# Editing a minibinder against a putative beta-lysine N-acetyltransferase

The target was a putative beta-lysine N-acetyltransferase from Methanomicrobiales.

Target sequence: MLRRHAAKKTFPPPGRLPGRRPHRPRRGAHADITTRLGRSLIHHGPYNDRIFLYQLDLADLPGITDRLLELAKDRGYPRIFARIPAPAHDHFVACGYTPGACLPGLFRGKVDGYYMARYTDAPEGNTAGIDDVLAVALEKARKNVADPVLEPGFVDIPIAPGDAPALASIYREVFETYPVPIHDPAYLAQEMQGSLRCFCVLDPGGRIAAVAAAEVDAHAGFAEMTGFATVPDYRGRGFAGYLLQRMEEEMRSLGVQTVFAVARARSYPANITFARAGYTHAGALAECVNICGSLEDMNIWCRSLTSDEATSPQG

Starting binder sequence: SIILRFMSKVNEEVKKRYGEKYVDKADDLFERYLMKIGEPESNREVMENFLEYLLDKEFDVSGIEEI

Co-folded model of the target and the binder:
């Protein structure tokens, strides 16, 4: 039985005053939809103000790039992103896309994947703060990393669909807004009955301290490591890194060959967590998602699990 | 990177005032601090608030005689 997390205390930095900052942008429409364009899967709408091609069916080539551009013009989207297999790469480049990241062996451990971007107006580029986050994360990866272990009295468990209300409550506490309806327990329960695998850390009182999820594509042999949220009072205690290691064990057991993450470029916790865990910085996507009324740059982190199988202890 | 140069200077002062054995501790405290603040608004915010955080953890890189 999970306990409620009402009235959580935060750890503000010294010299910060709690209080009158706007903590929530006005909620926009939850109108972004996932739909088919031909046989391919896209996500688009006014909230993120872009098209994201998540699953390209090669049978849609070559015409899908014209259809994507048509939709973007019709709706006024200034940005199109696509995750594509290597055979489509040159066609997308010829259509004005630029690769933002390469994920080696993303498809069944054999075919590289690319994140591609096309902008109507060139992005303004990174600020020094974003460059510093990546630099710090990469520097932290150079040091020896102790195995992530839980403090005494803390445990990890998978989250079952029946626990979706508790998961939604944690996401509501941590994320004011999100591109998909993670505050809705029914949405989460349905996703967990499908491809979403969720995990948490419980404190000694049985309350959730941290959560994370893996979105699995079993056919393609990859998983996205996502949905990381640590209750504010528990931040800085290694729980995200622990959950990531735990989830990698589960992904290996499912035969997943490649794991990756799409992390907000401004987030020290997210980028440090993946860098420390041995992920490679695969690239970036400028102005990729709308979070809290701001277009956010995303860093792409990836790791091959088959390389680790070659070096892992027999078990 | 301004933040990496800042931390190099902090680590040099920690080594000077407290000893080399505490440099790894200061580095660990910096990571813990960054994991707590998430997405700072500026590099100045990171640097100023970390010095206050470090002082709260009993590392004063501005005044050694206060120990």
């Amino acid at each position: 039985m999970l306990r409620r997390h009402a009235a959580k205390k935060t750890f503000p930095p010294p010299g910060r005053l709690p209080g009158r900052r706007p903590h929530r942008p006005r909620r926009g429409a939850h109108a972004d939809i996932t739909t088919r364009l031909g046989r391919s899967l896209i996500h688009h709408g006014p909230y993120n103000d872009r098209i994201f091609l998540y699953q390209l069916d090669l049978a849609d080539l070559p015409g899908i790039t014209d259809r994507l551009l048509e939709l973007a013009k019709d709706r006024g989207y200034p940005r199109i992103f696509a995750r594509i297999p290597a055979p489509a790469h040159d066609h997308f480049v010829a259509c004005g896309y630029t690769p933002g990241a390469c994920l080696p062996g993303l498809f069944r451990g054999k075919v590289d994947g690319y994140y591609m971007a096309r902008y109507t107006d060139a992005p303004e580029g990174n600020t020094a703060g974003i460059d510093d986050v990546l630099a710090v994360a990469l520097e932290k990866a150079r040091k020896n990393v102790a195995d992530p272990v839980l403090e005494p009295g803390f445990v990890d468990i998978p989250i079952a669909p029946g626990d979706a209300p508790a998961l939604a409550s944690i996401y509501r506490e941590v994320f004011e807004t999100y591109p998909v309806p993670i505050h809705d327990p029914a949405y989460l329960a349905q996703e967990m009955q499908g491809s979403l695998r969720c995990f948490c850390v419980l404190d000694p009182g049985g309350r959730i301290a941290a959560v994370a999820a893996a979105e699995v594509d079993a056919h393609a042999g990859f998983a996205e490591m996502t949905g990381f949220a640590t209750v504010p009072d528990y931040r800085g205690r290694g729980f995200a890194g622990y959950l990531l290691q735990r989830m990698e064990e589960e992904m290996r057991s499912l035969g997943v060959q490649t794991v990756f993450a799409v992390a907000r470029a401004r987030s020290y916790p997210a980028n440090i967590t993946f860098a420390r865990a041995g992920y490679t910085h695969a690239g970036a996507l400028a102005e990729c998602v709308n979070i809290c009324g701001s277009l956010e740059d995303m860093n792409i982190w990836c790791r091959s699990l088959t390389s680790d199988e070659a070096t892992s202890p027999q078990g | 990177s301004i933040i990496l140069r800042f931390m190099s200077k902090v680590n040099e002062e920690v080594k000077k005032r407290y000893g080399e054995k505490y440099v790894d501790k200061a580095d660990d405290l910096f990571e813990r601090y960054l994991m707590k603040i998430g997405e700072p608004e500026s590099n100045r915010e990171v640097m100023e608030n970390f010095l206050e955080y470090l002082l709260d953890k009993e590392f004063d890189v501005s005044g050694i005689e206060e120990i």

All structures and effects on binding described here came from computational prediction, and none was measured in a laboratory.

## Step 1: Phe30 to Ile and Asn43 to Leu

Phe30 to Ile with Asn43 to Leu was predicted to be highly unfavorable for binding, so the starting design remained the template, the best design so far. In the binder's third helix, Asn43 had hydrogen-bonded to target Asp132, whereas leucine could only rest against it. In the second helix, Phe30 had no stable target contact, and isoleucine just grazed target Lys140.

The binder shifted, and its Gly38 lost a backbone hydrogen bond to target Tyr268. Depriving a carboxylate of its partner may have been costly, but so may removing an aromatic ring from the binder's fold.

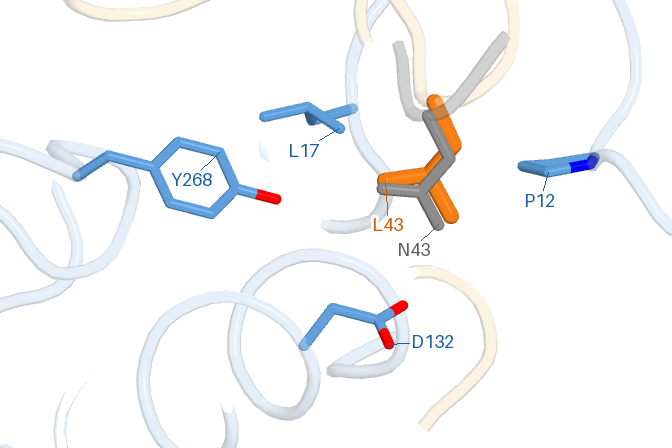
Asn43 to Leu, with the old binder laid onto the new pose, the old side chain in gray, the new one in orange, and target Pro12, Leu17, Asp132 and Tyr268 in blue. In every panel, a dashed line is a polar contact in that particular model; the text follows the consensus of the predictions, so the two can differ.

## Step 2: Glu41 to Ile

The binder with Glu41 to Ile was a stronger predicted hit than the template and replaced it. This loop position went from no lasting target contact to a light touch on target Leu17. As the binder moved, its Glu31 settled against target Arg276, and its Pro40 left target Tyr268 for Arg266. A nonpolar side chain suits a leucine neighbor, but so faint a contact did not explain the gain well.

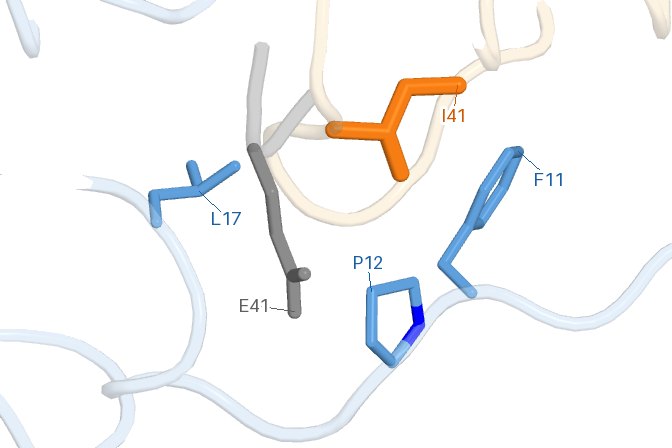
Glu41 to Ile, with target Phe11, Pro12 and Leu17.

## Step 3: Ile3 to Thr

With Ile3 to Thr, modelled binding held steady, and the template was kept. In the first helix, Ile3 had lain against target Asp132 and Val136, with its backbone hydrogen-bonded to Asp132. Threonine, also branched but carrying a hydroxyl, kept the Val136 contact and hydrogen-bonded to target Tyr268, as did binder Asn43. These polar links may have offset the lost Asp132 contacts.

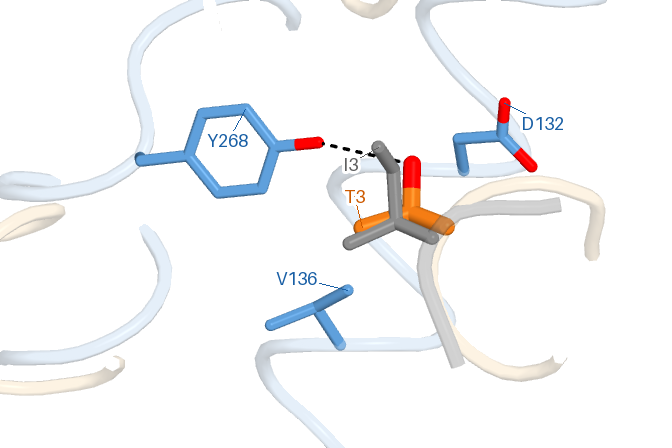
Ile3 to Thr, with target Asp132, Val136 and Tyr268.

## Step 4: Pro40 to Ile and Val46 to Ala

Next came Pro40 to Ile with Val46 to Ala. The pair badly hurt predicted binding and was dropped. The binder's loop residue Pro40 had leaned on target Arg266, while Val46 in its third helix had brushed target Tyr268. The variant could not be placed reliably, leaving its contacts unknown. Proline may have held the loop in shape, although the smaller alanine could also have loosened the fold.

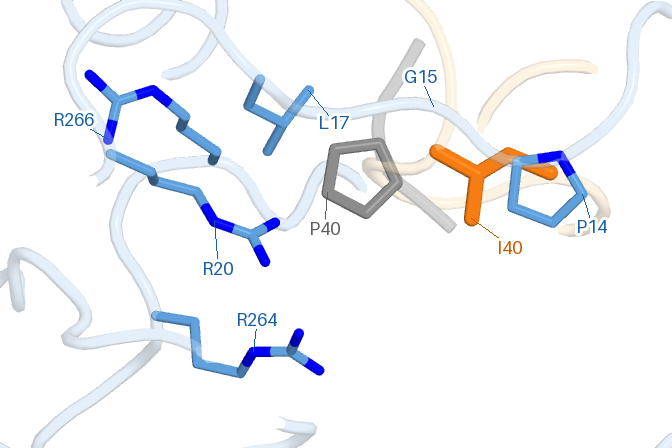
Pro40 to Ile, with target residues including Leu17, Arg20, Arg264 and Arg266.

## Step 5: Leu4 to Phe and Ile37 to Glu

Leu4 to Phe with Ile37 to Glu was computed to be neutral for binding, and neither edit was kept. In the first helix, phenylalanine covered the same target residues as leucine: Ala135, Val136 and Glu139. In the loop, Ile37 had only skimmed target Tyr268 and Pro269, whereas glutamate hydrogen-bonded to the Tyr268 backbone and pressed against Pro269. Binder Met35 gained a backbone hydrogen bond to target Gly236, while binder Ile2 lost one to target Asp132, so gains and losses may have cancelled.

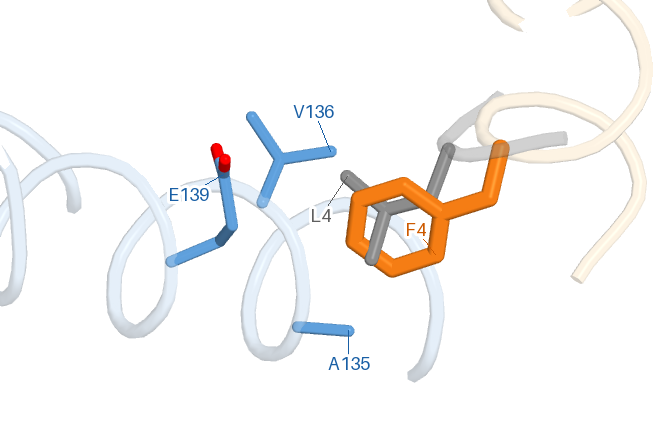
Leu4 to Phe, with target Ala135, Val136 and Glu139.

## Step 6: Pro40 to Ile and Tyr53 to Leu

The binder with Pro40 to Ile and Tyr53 to Leu was a far weaker predicted hit than the template and was discarded. It lacked the proline that had met target Arg266, and again no trustworthy binding arrangement emerged. Tyr53, in the binder's third helix, had made no consistent target contact. The shared edit with step 4 cast suspicion on losing the rigid proline, but Pro40 was never changed alone.

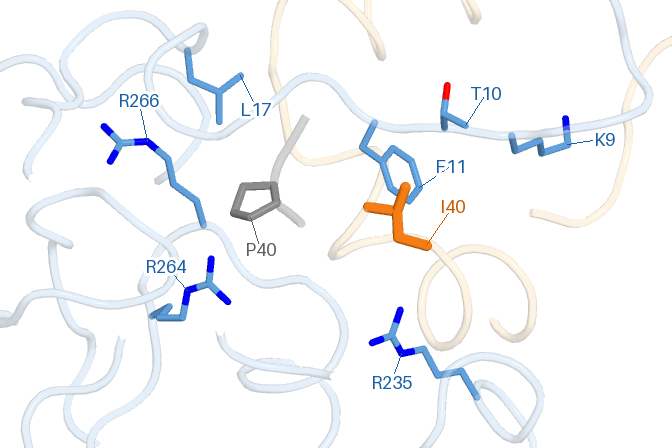
Pro40 to Ile, with the variant laid onto the earlier design's pose and target residues including Arg235, Arg264 and Arg266.

## Step 7: Met35 to Gln

With Met35 to Gln, predicted binding deteriorated, so the template stood. From the second helix, methionine had reached target Pro269 and Ile272. Glutamine touched Pro269 and Gly236 but left Ile272. The binder moved, gaining contacts with target Phe11 while its Leu34 lost target Ile272 and its Ile3 lost target Val136. A polar amide probably suited this hydrophobic patch less well than methionine did.

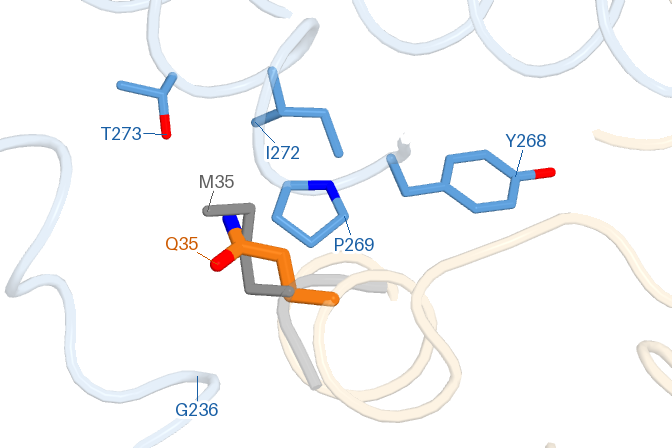
Met35 to Gln, with target residues including Gly236, Pro269 and Ile272.

## Step 8: Ser1 to Asn and Lys36 to Gln

This step paired Ser1 to Asn with Lys36 to Gln. They left expected binding about the same and were not adopted. At the binder's N terminus, asparagine preserved serine's hydrogen bond to target Asp132 and also met Ala135. At the end of the second helix, position 36 exchanged faint contacts with target Arg235 and Gly236 for faint ones with Thr10 and Phe11. The shifted binder gained salt bridges to target Lys140 and Arg20, perhaps balancing the hydrogen bonds to Asp132 that binder Ile2 and Asn43 lost.

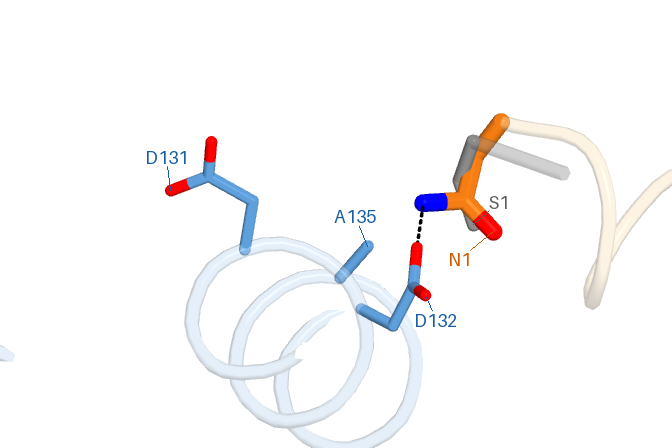
Ser1 to Asn, with target Asp131, Asp132 and Ala135.

## Step 9: Glu31 to Leu

Glu31 to Leu was predicted to be favorable for binding and joined Ile41 in the template. In the second helix, glutamate had lain against target Lys140 and Arg276, forming a salt bridge with the arginine. Leucine gave up that bridge, kept both neighbors and also reached target Ile272.

Lysine and arginine carry their charges on hydrocarbon stems, which can serve as nonpolar surface. Covering those stems together with Ile272 was probably worth more than a salt bridge that had to compete with water.

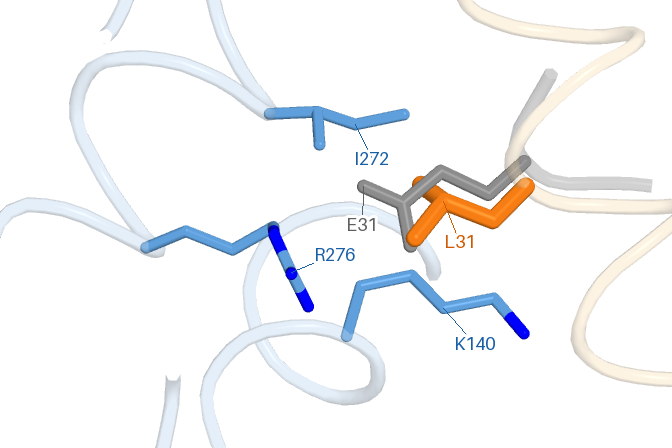
Glu31 to Leu, with target Lys140, Ile272 and Arg276.

## Step 10: Glu39 to Ser

The binder with Glu39 to Ser was modelled as a hit comparable to the template, which stayed in place. The loop glutamate had formed a salt bridge with target Arg264 and touched Cys292, while the shorter serine held no regular contact. Binder Ile37 meanwhile settled onto target Tyr268. Either the salt bridge contributed little or this new contact made up for it.

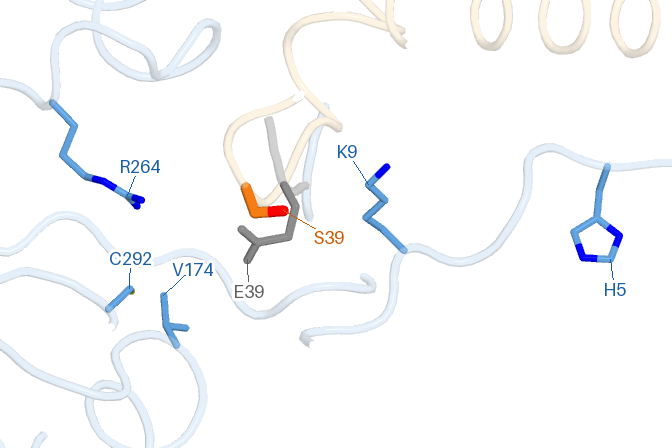
Glu39 to Ser, with target residues including Val174, Arg264 and Cys292.

## Step 11: Leu34 to Ile

With Leu34 to Ile, computed binding fell below the template's, and the edit was rejected. Leucine in the second helix had spanned target Tyr268 and Ile272. Isoleucine kept only Tyr268, and the binder shifted. The two side chains are equal in size, but isoleucine branches nearer the backbone, which suggested that shape mattered here as well as hydrophobicity.

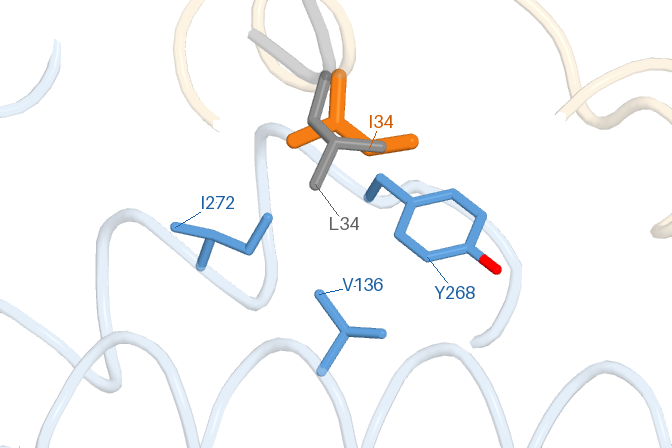
Leu34 to Ile, with target Val136, Tyr268 and Ile272.

## Step 12: Leu4 to Arg

The edit here was Leu4 to Arg. It hurt predicted binding and was not carried forward. Arginine formed a salt bridge with target Glu139 but lost leucine's close fit against Ala135, Val136 and Glu139, and the binder moved. As in step 9, nonpolar coverage appeared more valuable than a charge pair.

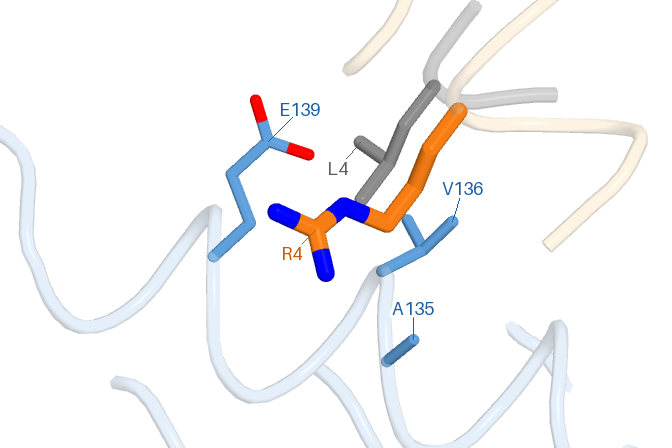
Leu4 to Arg, with target Ala135, Val136 and Glu139.

## Step 13: Leu4 to Phe and Ile37 to Ala

Leu4 to Phe with Ile37 to Ala was unfavorable for modelled binding, leaving the template unchanged. Phenylalanine again kept leucine's partners, while alanine sat against target Pro269 without reaching Tyr268. Binder Asn43 gained a hydrogen bond to Tyr268, but binder Ile2 lost its backbone bond to target Asp132, as in step 5. Alanine may have compensated less than glutamate had there, though the templates differed and neither edit was isolated.

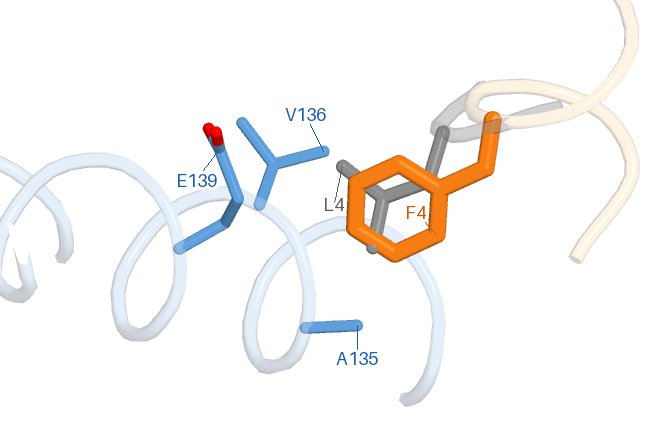
Leu4 to Phe, shown beside target Ala135, Val136 and Glu139.

## Step 14: Lys36 to Gln and Ile37 to Leu

The binder with Lys36 to Gln and Ile37 to Leu was a stronger predicted hit and became the template. Glutamine, like lysine, hardly met target Arg235 and Gly236. Leucine turned isoleucine's glancing contacts with target Tyr268 and Pro269 into firm ones, and binder Asn43 gained a hydrogen bond to Tyr268. A better nonpolar fit was a plausible cause, but removing a positive charge near Arg235 could also have helped, so the credit belonged to the pair.

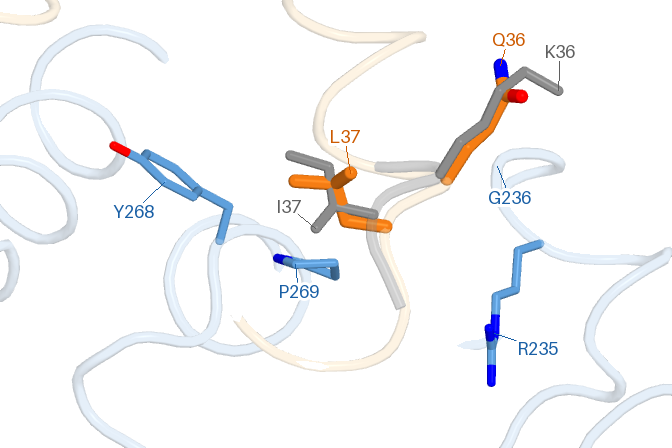
Ile37 to Leu and Lys36 to Gln, with target Arg235, Gly236, Tyr268 and Pro269.

## Step 15: Ile67 to Val

With Ile67 to Val, expected binding stayed level, and the template was retained. Although the binder shifted, neither side chain at its C terminus engaged the target steadily, which probably made the lost carbon unimportant.

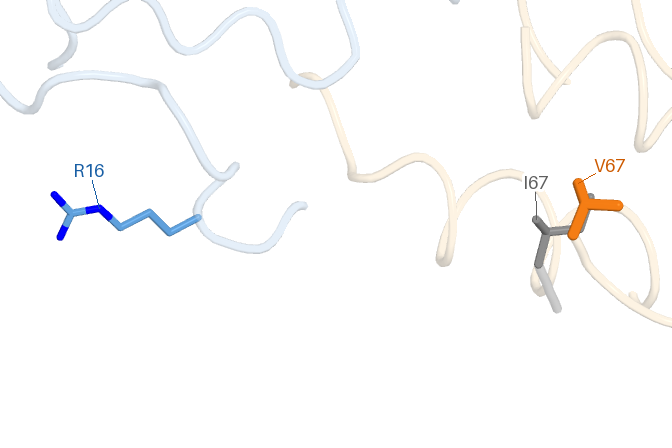
Ile67 to Val, with target Arg16.

## Step 16: Arg5 to Lys

Then came Arg5 to Lys. It made no real difference to predicted binding and was set aside. The edit preserved a positive charge in the first helix, and neither residue had a lasting partner on the target.

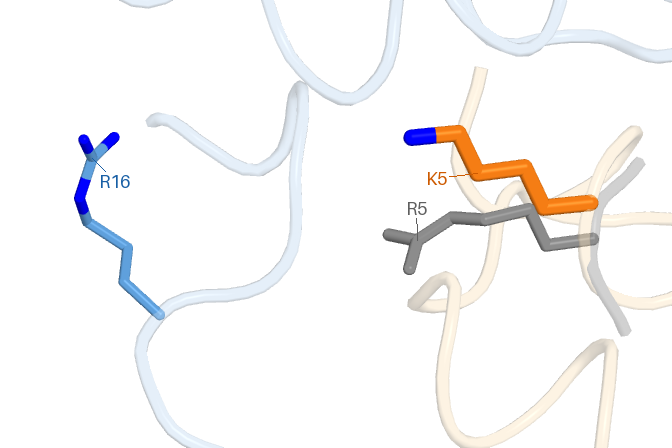
Arg5 to Lys, with target Arg16.

## Step 17: Ile41 to Leu

Ile41 to Leu was neutral for computed binding, so isoleucine stayed. In this template the loop residue no longer touched the target consistently, and neither did leucine. The binder shifted, its Ile3 gaining a backbone hydrogen bond to target Asp132 while its Asn43 lost close contact with Asp132 and the bond to target Tyr268, apparently an even trade.

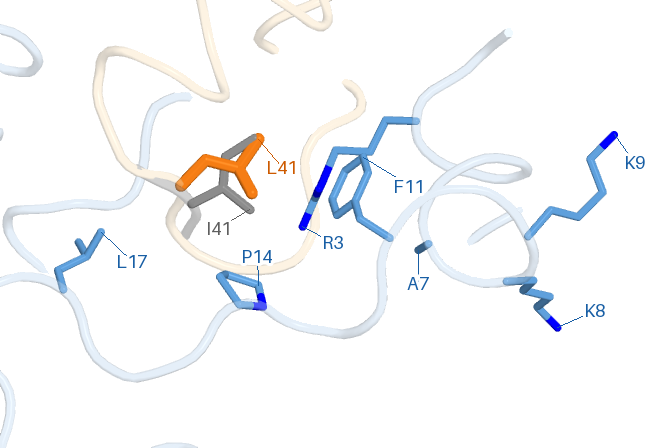
Ile41 to Leu, with target residues including Phe11, Pro14 and Leu17.

## The best design and what the target favors

The best design came from step 14 and was predicted to bind far better than the start, with a confidently modelled interface. It carried Glu31 to Leu, Lys36 to Gln, Ile37 to Leu and Glu41 to Ile.

Final binder sequence: SIILRFMSKVNEEVKKRYGEKYVDKADDLFLRYLMQLGEPISNREVMENFLEYLLDKEFDVSGIEEI

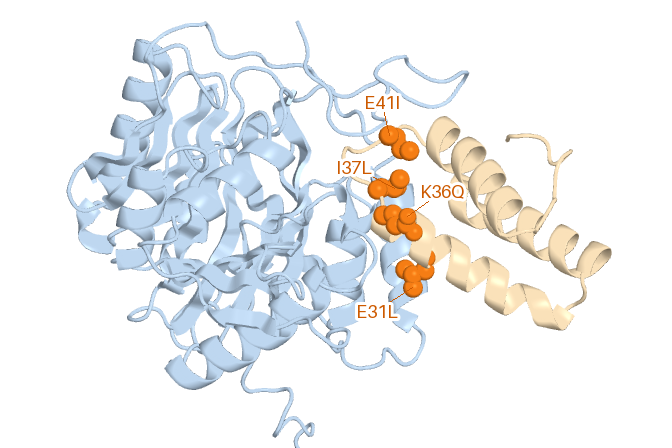
The whole final complex, with the target in pale blue, the binder in pale orange and the side chains that differ from the start as orange spheres.

The predictions favored nonpolar side chains against two helical patches of the target. Binder Ile3 and Leu4 covered the patch around target Val136, although position 3 also accepted threonine. Binder Leu31, Leu34, Met35 and Leu37 covered target Tyr268, Pro269 and Ile272, with Leu31 extending to Lys140 and Arg276. Target Asp132 took hydrogen bonds from binder Ser1, the Ile2 backbone and Asn43. In the binder's loop, Pro40 lay against target Arg264 and Arg266, position 41 did equally well with isoleucine or leucine, and the charge of Glu39 was dispensable.

The predictions disfavored trading nonpolar contact for a salt bridge at binder position 4 or 31, a polar amide at 35, and early branching at 34. Replacing Pro40 or Asn43 with a large hydrophobic residue also looked risky, though that evidence came only from paired edits.